The surface covered by our binder was a mostly helical face of a type II toxin-antitoxin system RelE/ParE family toxin from Verrucomicrobiota. The binder was a nanobody, numbered here sequentially along its chain. Every structure and outcome that follows was computed, and no affinity was measured.

Here is the target: MIRVLLSERIKKTAGKLPPDVREKASQAIADVGPAFGDPHQHRGLGLRKLARRSYEVRVHLQWRVVFIYDGKTLIAYDVMNHDEVLLWLRGQRK

And here is the starting nanobody: QVQLVESGGGLVQAGGSLRLSCAASGSSISNYLTGWYRQAPGKERELVAAILFSGFTSYADSVKGRFTISRDNAKNTVYLQMNSLKPEDTAVYYCNFEPNVLSGRSFGSYQYWGKGTPVTVSS

At the outset, the binder's CDR2 lay over target residues Asp31 and Pro34 and reached Gln41 and Gly44. Its CDR3 covered the target's Ser26 and Ile29 and extended to Lys11 and Ala14. Each design was compared with the baseline, meaning the best design up to that point.

When L52G was made in CDR2, predicted binding went up. The binder's Leu52 had packed against the target's Asp31 and Pro34, which glycine only grazed. The binder's Phe53 lost some packing and its Ser58 lost a hydrogen bond, but its Phe56 gained target Asp31 and Ala35, and its Ala50 reached target Met1. Removing the side chain probably let the loop settle differently. This became the baseline.

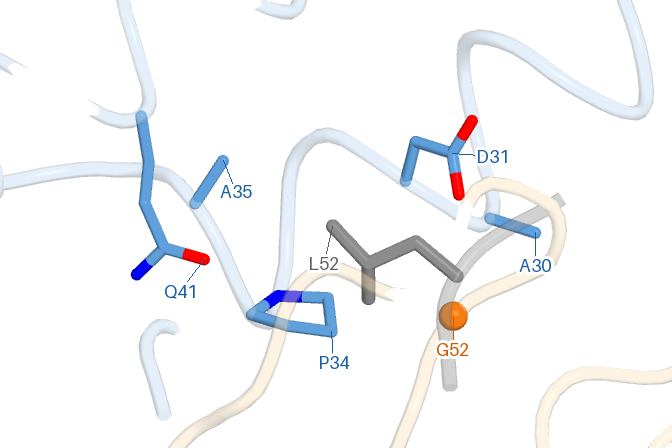
L52G beside the target's Asp31 and Pro34, with the old side chain gray, the new one orange and target residues blue. Here and below, any dashes link polar atoms that lie close in one sampled model; some don't hold up in repeat predictions, and the text doesn't count them.

When the binder took on G52R, the result was a large predicted loss of binding. No reliable pose emerged. Glycine had sat close to the target's Ala30, Asp31 and Pro34, and arginine presumably lacked room, however attractive a nearby aspartate might seem.

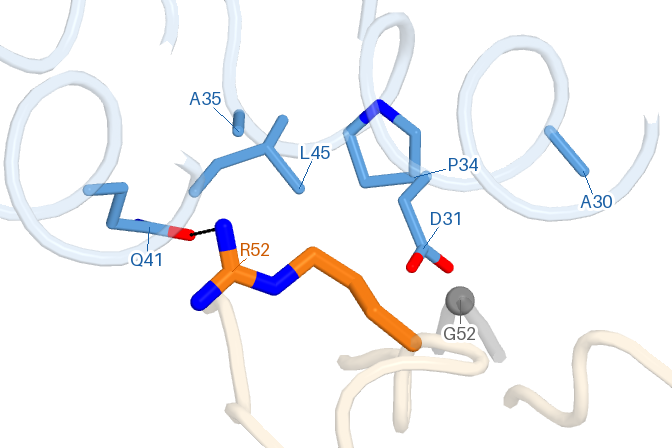
G52R with target residues including Ala30, Asp31 and Pro34.

With N100V in CDR3, the design ranked alongside the baseline in predicted binding. Asparagine had been just brushing the target's Ser26, whereas valine packed on target Ile29. The binder's Val101 and Leu102 gave up contacts on that same helix, so the changes may have cancelled. We kept the baseline.

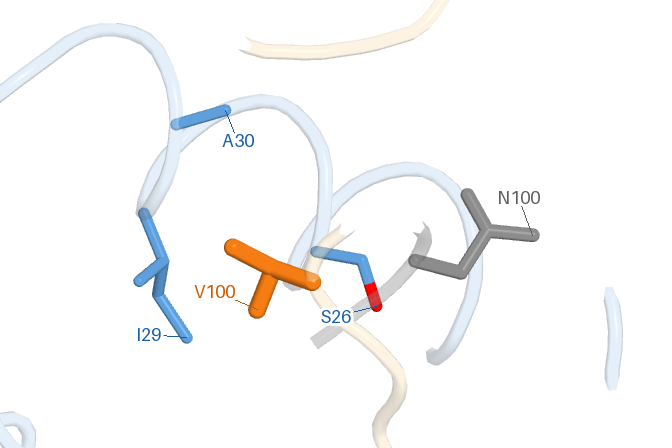
N100V with the target's Ser26, Ile29 and Ala30.

The L33R mutation in CDR1 hurt predicted binding badly. Leucine had packed on the target's Met1 and Pro34, and arginine kept only the proline. The binder's Val101 also lost target Ile29. A charged group was probably a poor match for this nonpolar patch.

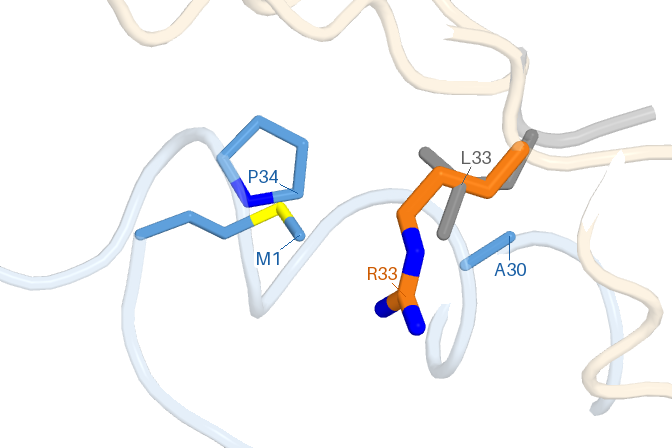
L33R with the target's Met1, Ala30 and Pro34.

Carrying S58N in CDR2, the design was predicted to be a stronger binder than the baseline. Both serine and asparagine packed on the target's Met1 and Pro34, and serine's hydrogen bond to the Met1 backbone actually disappeared. The contacts did not explain the gain. Asn58 joined Gly52 in the baseline.

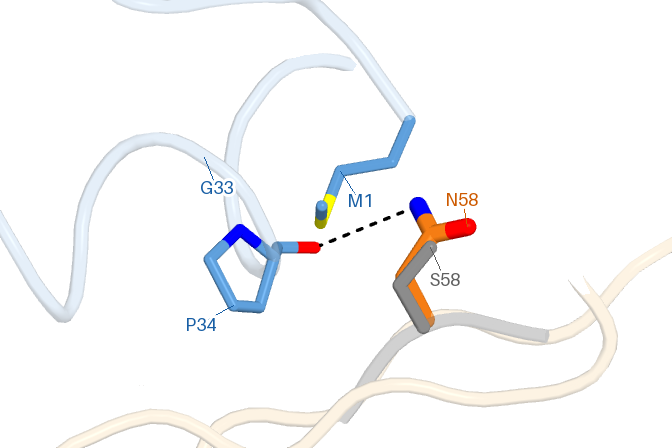
S58N with the target's Met1, Gly33 and Pro34.

The binder was then modified through S103K in CDR3, and its predicted affinity held steady. Serine had only skimmed the target's Ser26, and lysine found no lasting partner, perhaps because it faced solvent. It was not kept.

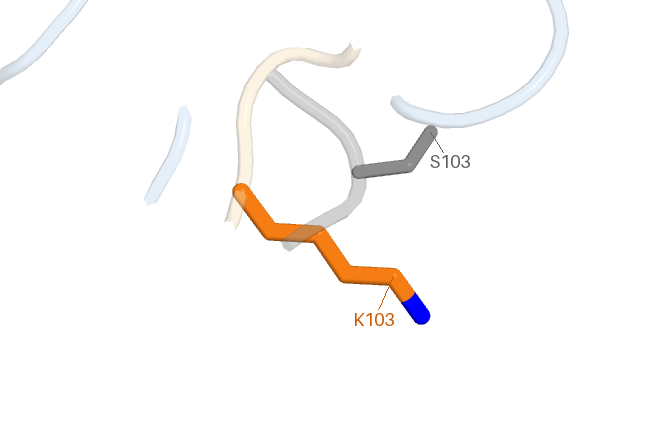
S103K, with the old binder laid onto the new pose and no target residue close enough to draw.

When G52V and S103T were made together, predicted binding went down sharply. The complex could not be placed with confidence. Both original residues had touched the target only lightly. I suspect the valine, since arginine had also been costly at binder position 52, but the pair did not isolate it.

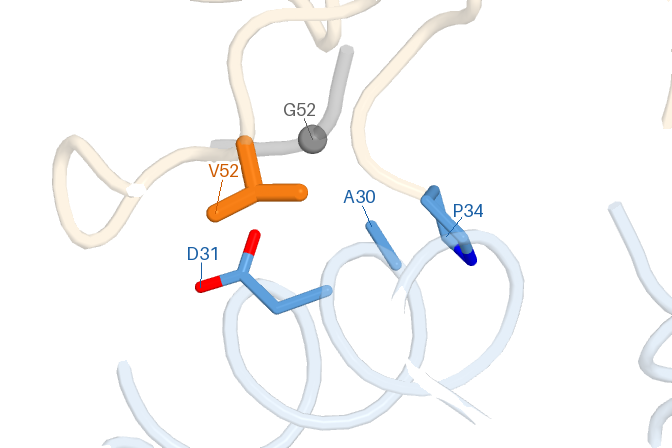
G52V with the target's Ala30, Asp31 and Pro34.

Once the binder took on N58I, the result was a severe loss of predicted binding. Asparagine's fit against the target's Met1 and Pro34 gave way to no dependable pose at all. Those neighbours were nonpolar, yet both polar residues had done better here, so isoleucine may have been the wrong shape or too greasy.

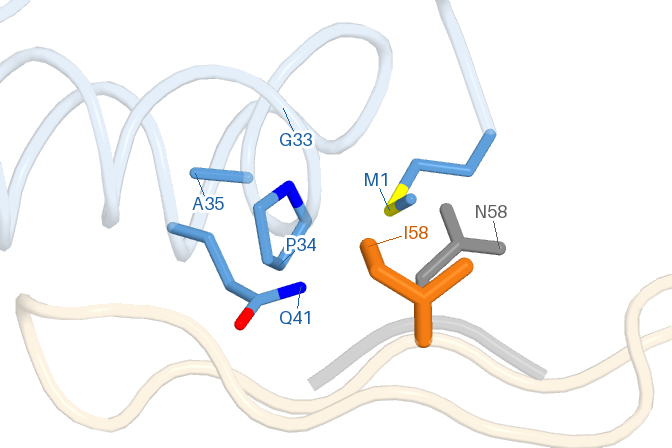
N58I laid onto the earlier design's pose, with target residues including Met1 and Pro34.

With V101Y and S103G in CDR3, the design was expected to bind about as well as the baseline. Tyrosine kept valine's contact with the target's Leu6 and added Ile29 and Ala30, while glycine grazed target Ser26 as serine had. The binder's Phe107 traded target Ala14 for Leu6. The extra contact brought no net benefit, and neither mutation was kept.

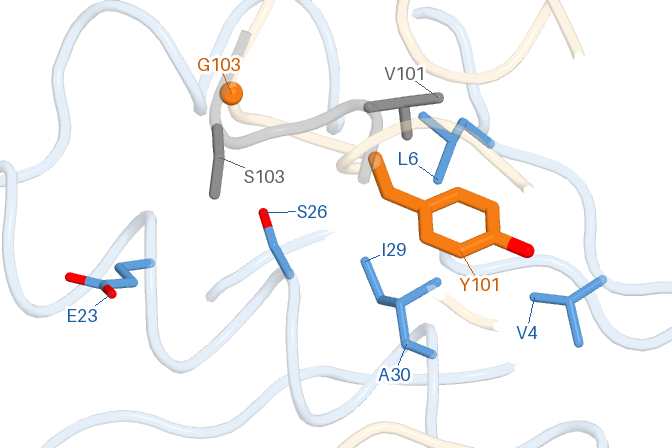
V101Y and S103G with target residues including Leu6, Ser26, Ile29 and Ala30.

The I51D mutation in CDR2 hurt predicted binding. Isoleucine had made only glancing contact with the target's Pro34, and aspartate made none that persisted. This position usually faces a nanobody's core, so a charge there may have unsettled the loop.

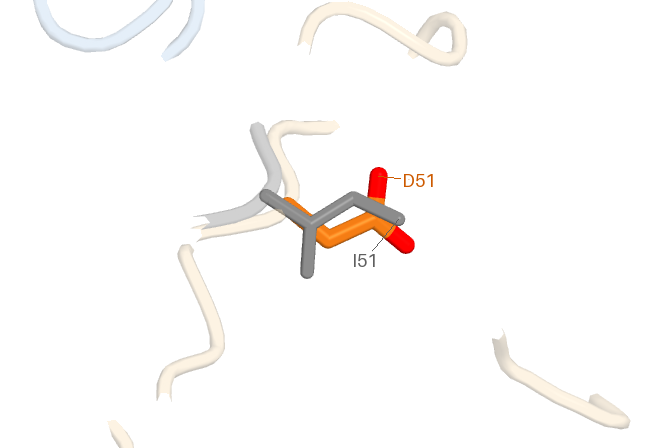
I51D, with no target residue close enough to draw.

Carrying F56T and N58L, the design was predicted to be a much weaker binder. Its pose was too uncertain to read. The binder's Phe56 had spanned target Asp31, Ala35, Gln41, Gly44 and Leu45, an area threonine could hardly cover. But leucine also replaced the asparagine against target Met1 and Pro34, where isoleucine had fared badly, so either mutation could have been responsible.

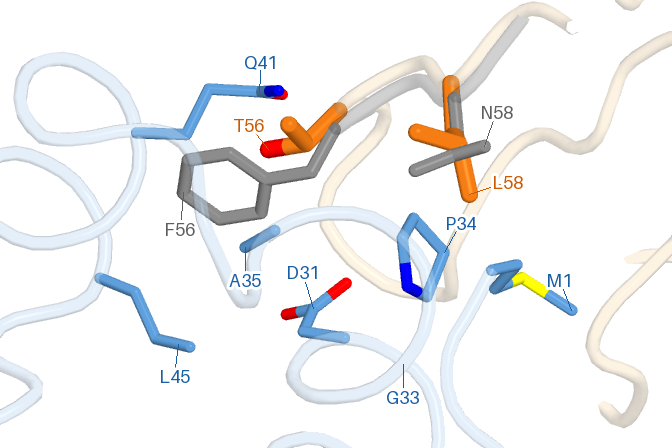
F56T and N58L laid onto the earlier design's pose, with target residues including Met1, Asp31, Pro34 and Leu45.

Next the binder was modified through F107Y in CDR3, and its predicted affinity stayed level. Phenylalanine had packed on the target's Lys11 and Ala14, with a backbone hydrogen bond to Lys11. Tyrosine scarcely reached the lysine, which suggested those contacts counted for little.

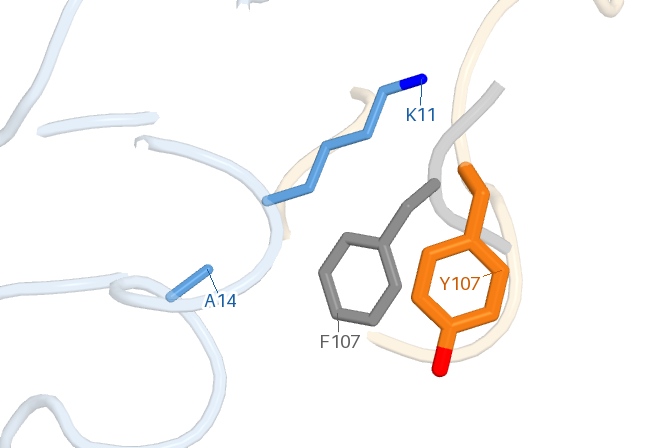
F107Y with the target's Lys11 and Ala14.

When F107S was made, predicted binding stayed put. Serine packed on the target's Lys11 but lost Ala14 and the hydrogen bond. Even the ring seemed dispensable, though the baseline retained it.

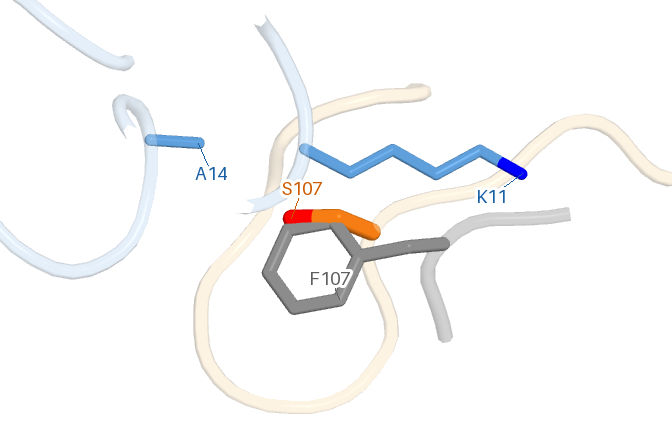
F107S with the target's Lys11 and Ala14.

When the binder took on T34L in CDR1, the result was no real change in predicted binding. Neither threonine nor leucine had a steady hold on the target, and threonine stayed.

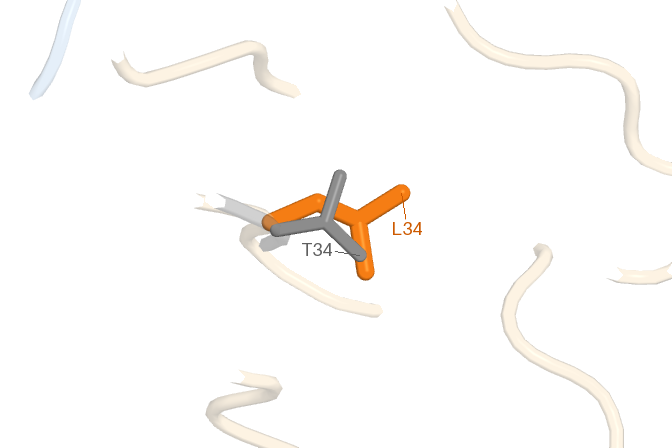
T34L, with no target residue close enough to draw.

With N100V and S109I in CDR3, the design ranked far above the baseline in predicted binding. Valine exchanged asparagine's hydrogen bond to the target's Ser26 for packing across Ser26, Ile29 and Ala30. Binder Ser109 had had no steady partner, but isoleucine lay against the target's Val4, Leu5 and Leu6, a hydrophobic stretch of strand well suited to it. The binder's Asn31 also gained target Ser26 and a hydrogen bond to Gln27, while its Val101 and Leu102 lost some packing.

N100V alone had been neutral on an earlier baseline, which pointed toward the isoleucine. But S109I was never tried alone, and the two may have cooperated. Both entered the baseline.

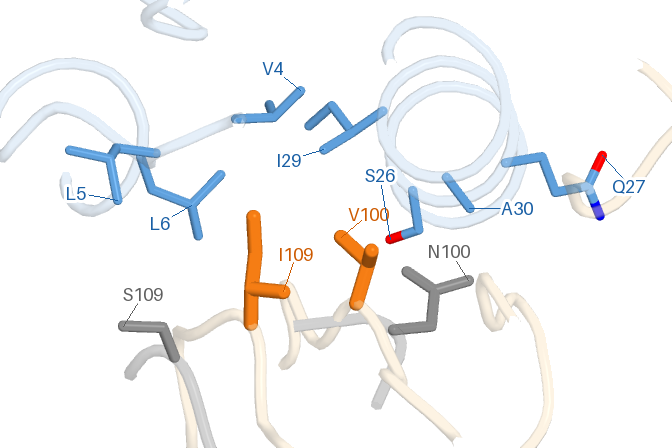
N100V and S109I with target residues including Val4, Leu5, Leu6, Ser26 and Ile29.

The S103Q mutation hurt predicted binding. Serine had only brushed the target's Arg22, whereas glutamine packed on it and made a hydrogen bond. Meanwhile the binder's Asn31 lost its packing on target Ser26 and Gln27, and its Val100 lost target Ala30. Lysine had been harmless here earlier without engaging the target, so reaching for Arg22 may have drawn the binder off better contacts.

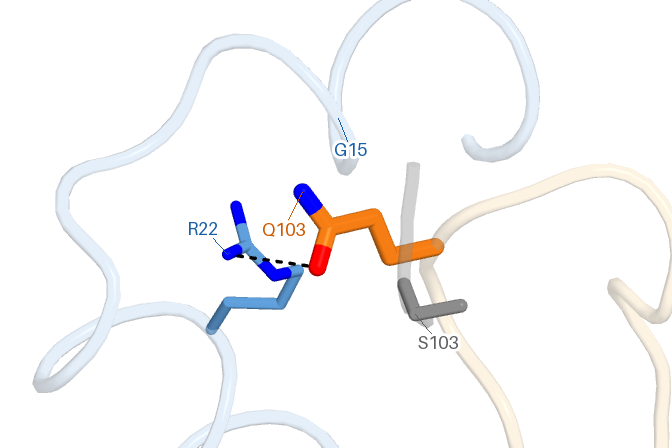
S103Q with the target's Gly15 and Arg22.

Carrying T34P and F53P, the design was expected to bind far more weakly than the baseline. Binder position 34 still had no steady target contact. Pro53 packed on the target's Gln27, Ala30 and Asp31, but phenylalanine's backbone hydrogen bond to Asp31 was gone, as was the bond from binder Asn31 to target Gln27. Proline has no amide hydrogen to donate and restricts the backbone, so either mutation could have done the damage.

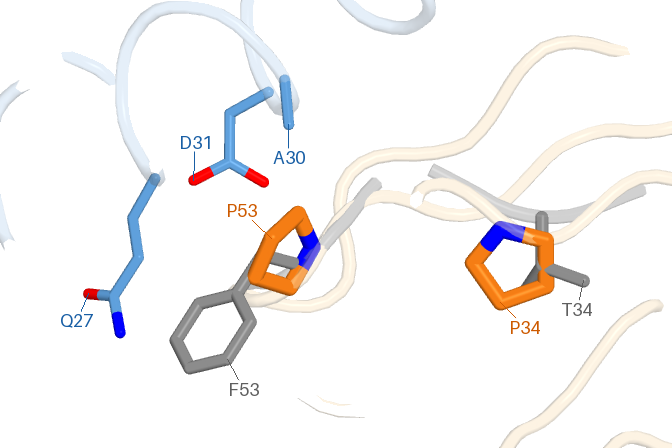
F53P and T34P with the target's Gln27, Ala30 and Asp31.

The binder was modified through S54V in CDR2, and its predicted affinity fell steeply. Serine had bonded to the target's Asp31 through both backbone and side chain. Valine kept the backbone bond but put a nonpolar group against the carboxylate, and the binder's Asn31 lost packing too. The missing hydroxyl was the likeliest cause.

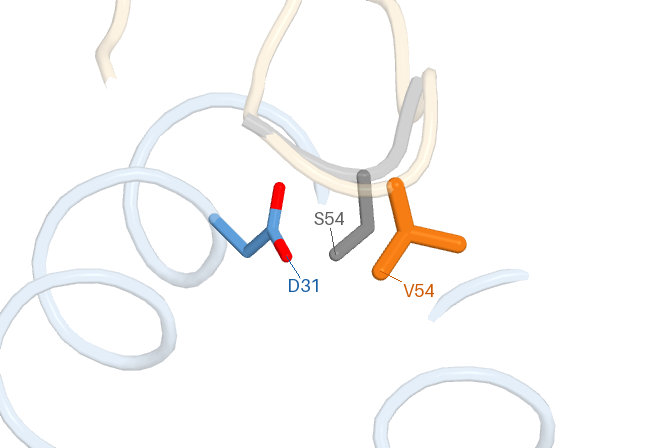
S54V with the target's Asp31.

The best design therefore carried L52G, S58N, N100V and S109I. It had a confidently modelled interface and was predicted to bind far better than the start.

Here is its sequence: QVQLVESGGGLVQAGGSLRLSCAASGSSISNYLTGWYRQAPGKERELVAAIGFSGFTNYADSVKGRFTISRDNAKNTVYLQMNSLKPEDTAVYYCNFEPVVLSGRSFGIYQYWGKGTPVTVSS

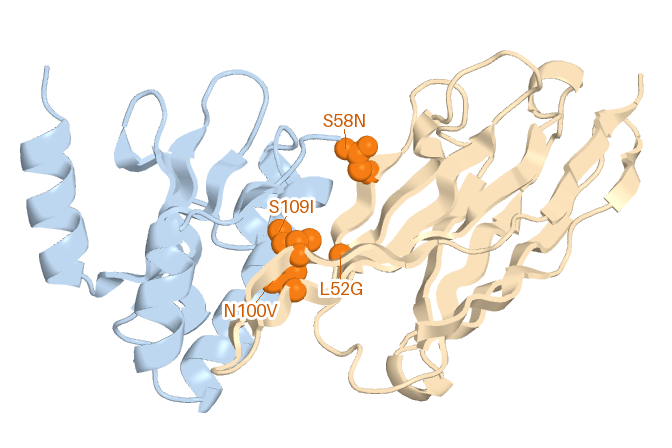
The whole final complex, with the target pale blue, the binder pale orange and side chains that differ from the start as orange spheres.

So what did this target want? The predictions favored a close-fitting CDR2, with glycine at binder position 52, a serine hydroxyl at 54 for target Asp31, and the backbone at 53 free to bond to that same aspartate. They preferred asparagine at 58, against target Met1 and Pro34. Phe56 covered a broad patch, though its contribution was never isolated. Elsewhere they favored hydrophobic side chains on the binder: Leu33 by target Pro34, Ile51 probably supporting the loop, and Val100 with Ile109, covering the target's helix around Ile29 and its strand from Val4 to Leu6.

Binder position 107 was forgiving, and 103 was only partly so. The predictions argued against bulk at 52, isoleucine at 58, valine at 54, arginine at 33, aspartate at 51 and the paired prolines at 34 and 53. They also argued against glutamine at 103, where a new hydrogen bond came with a loss of packing elsewhere.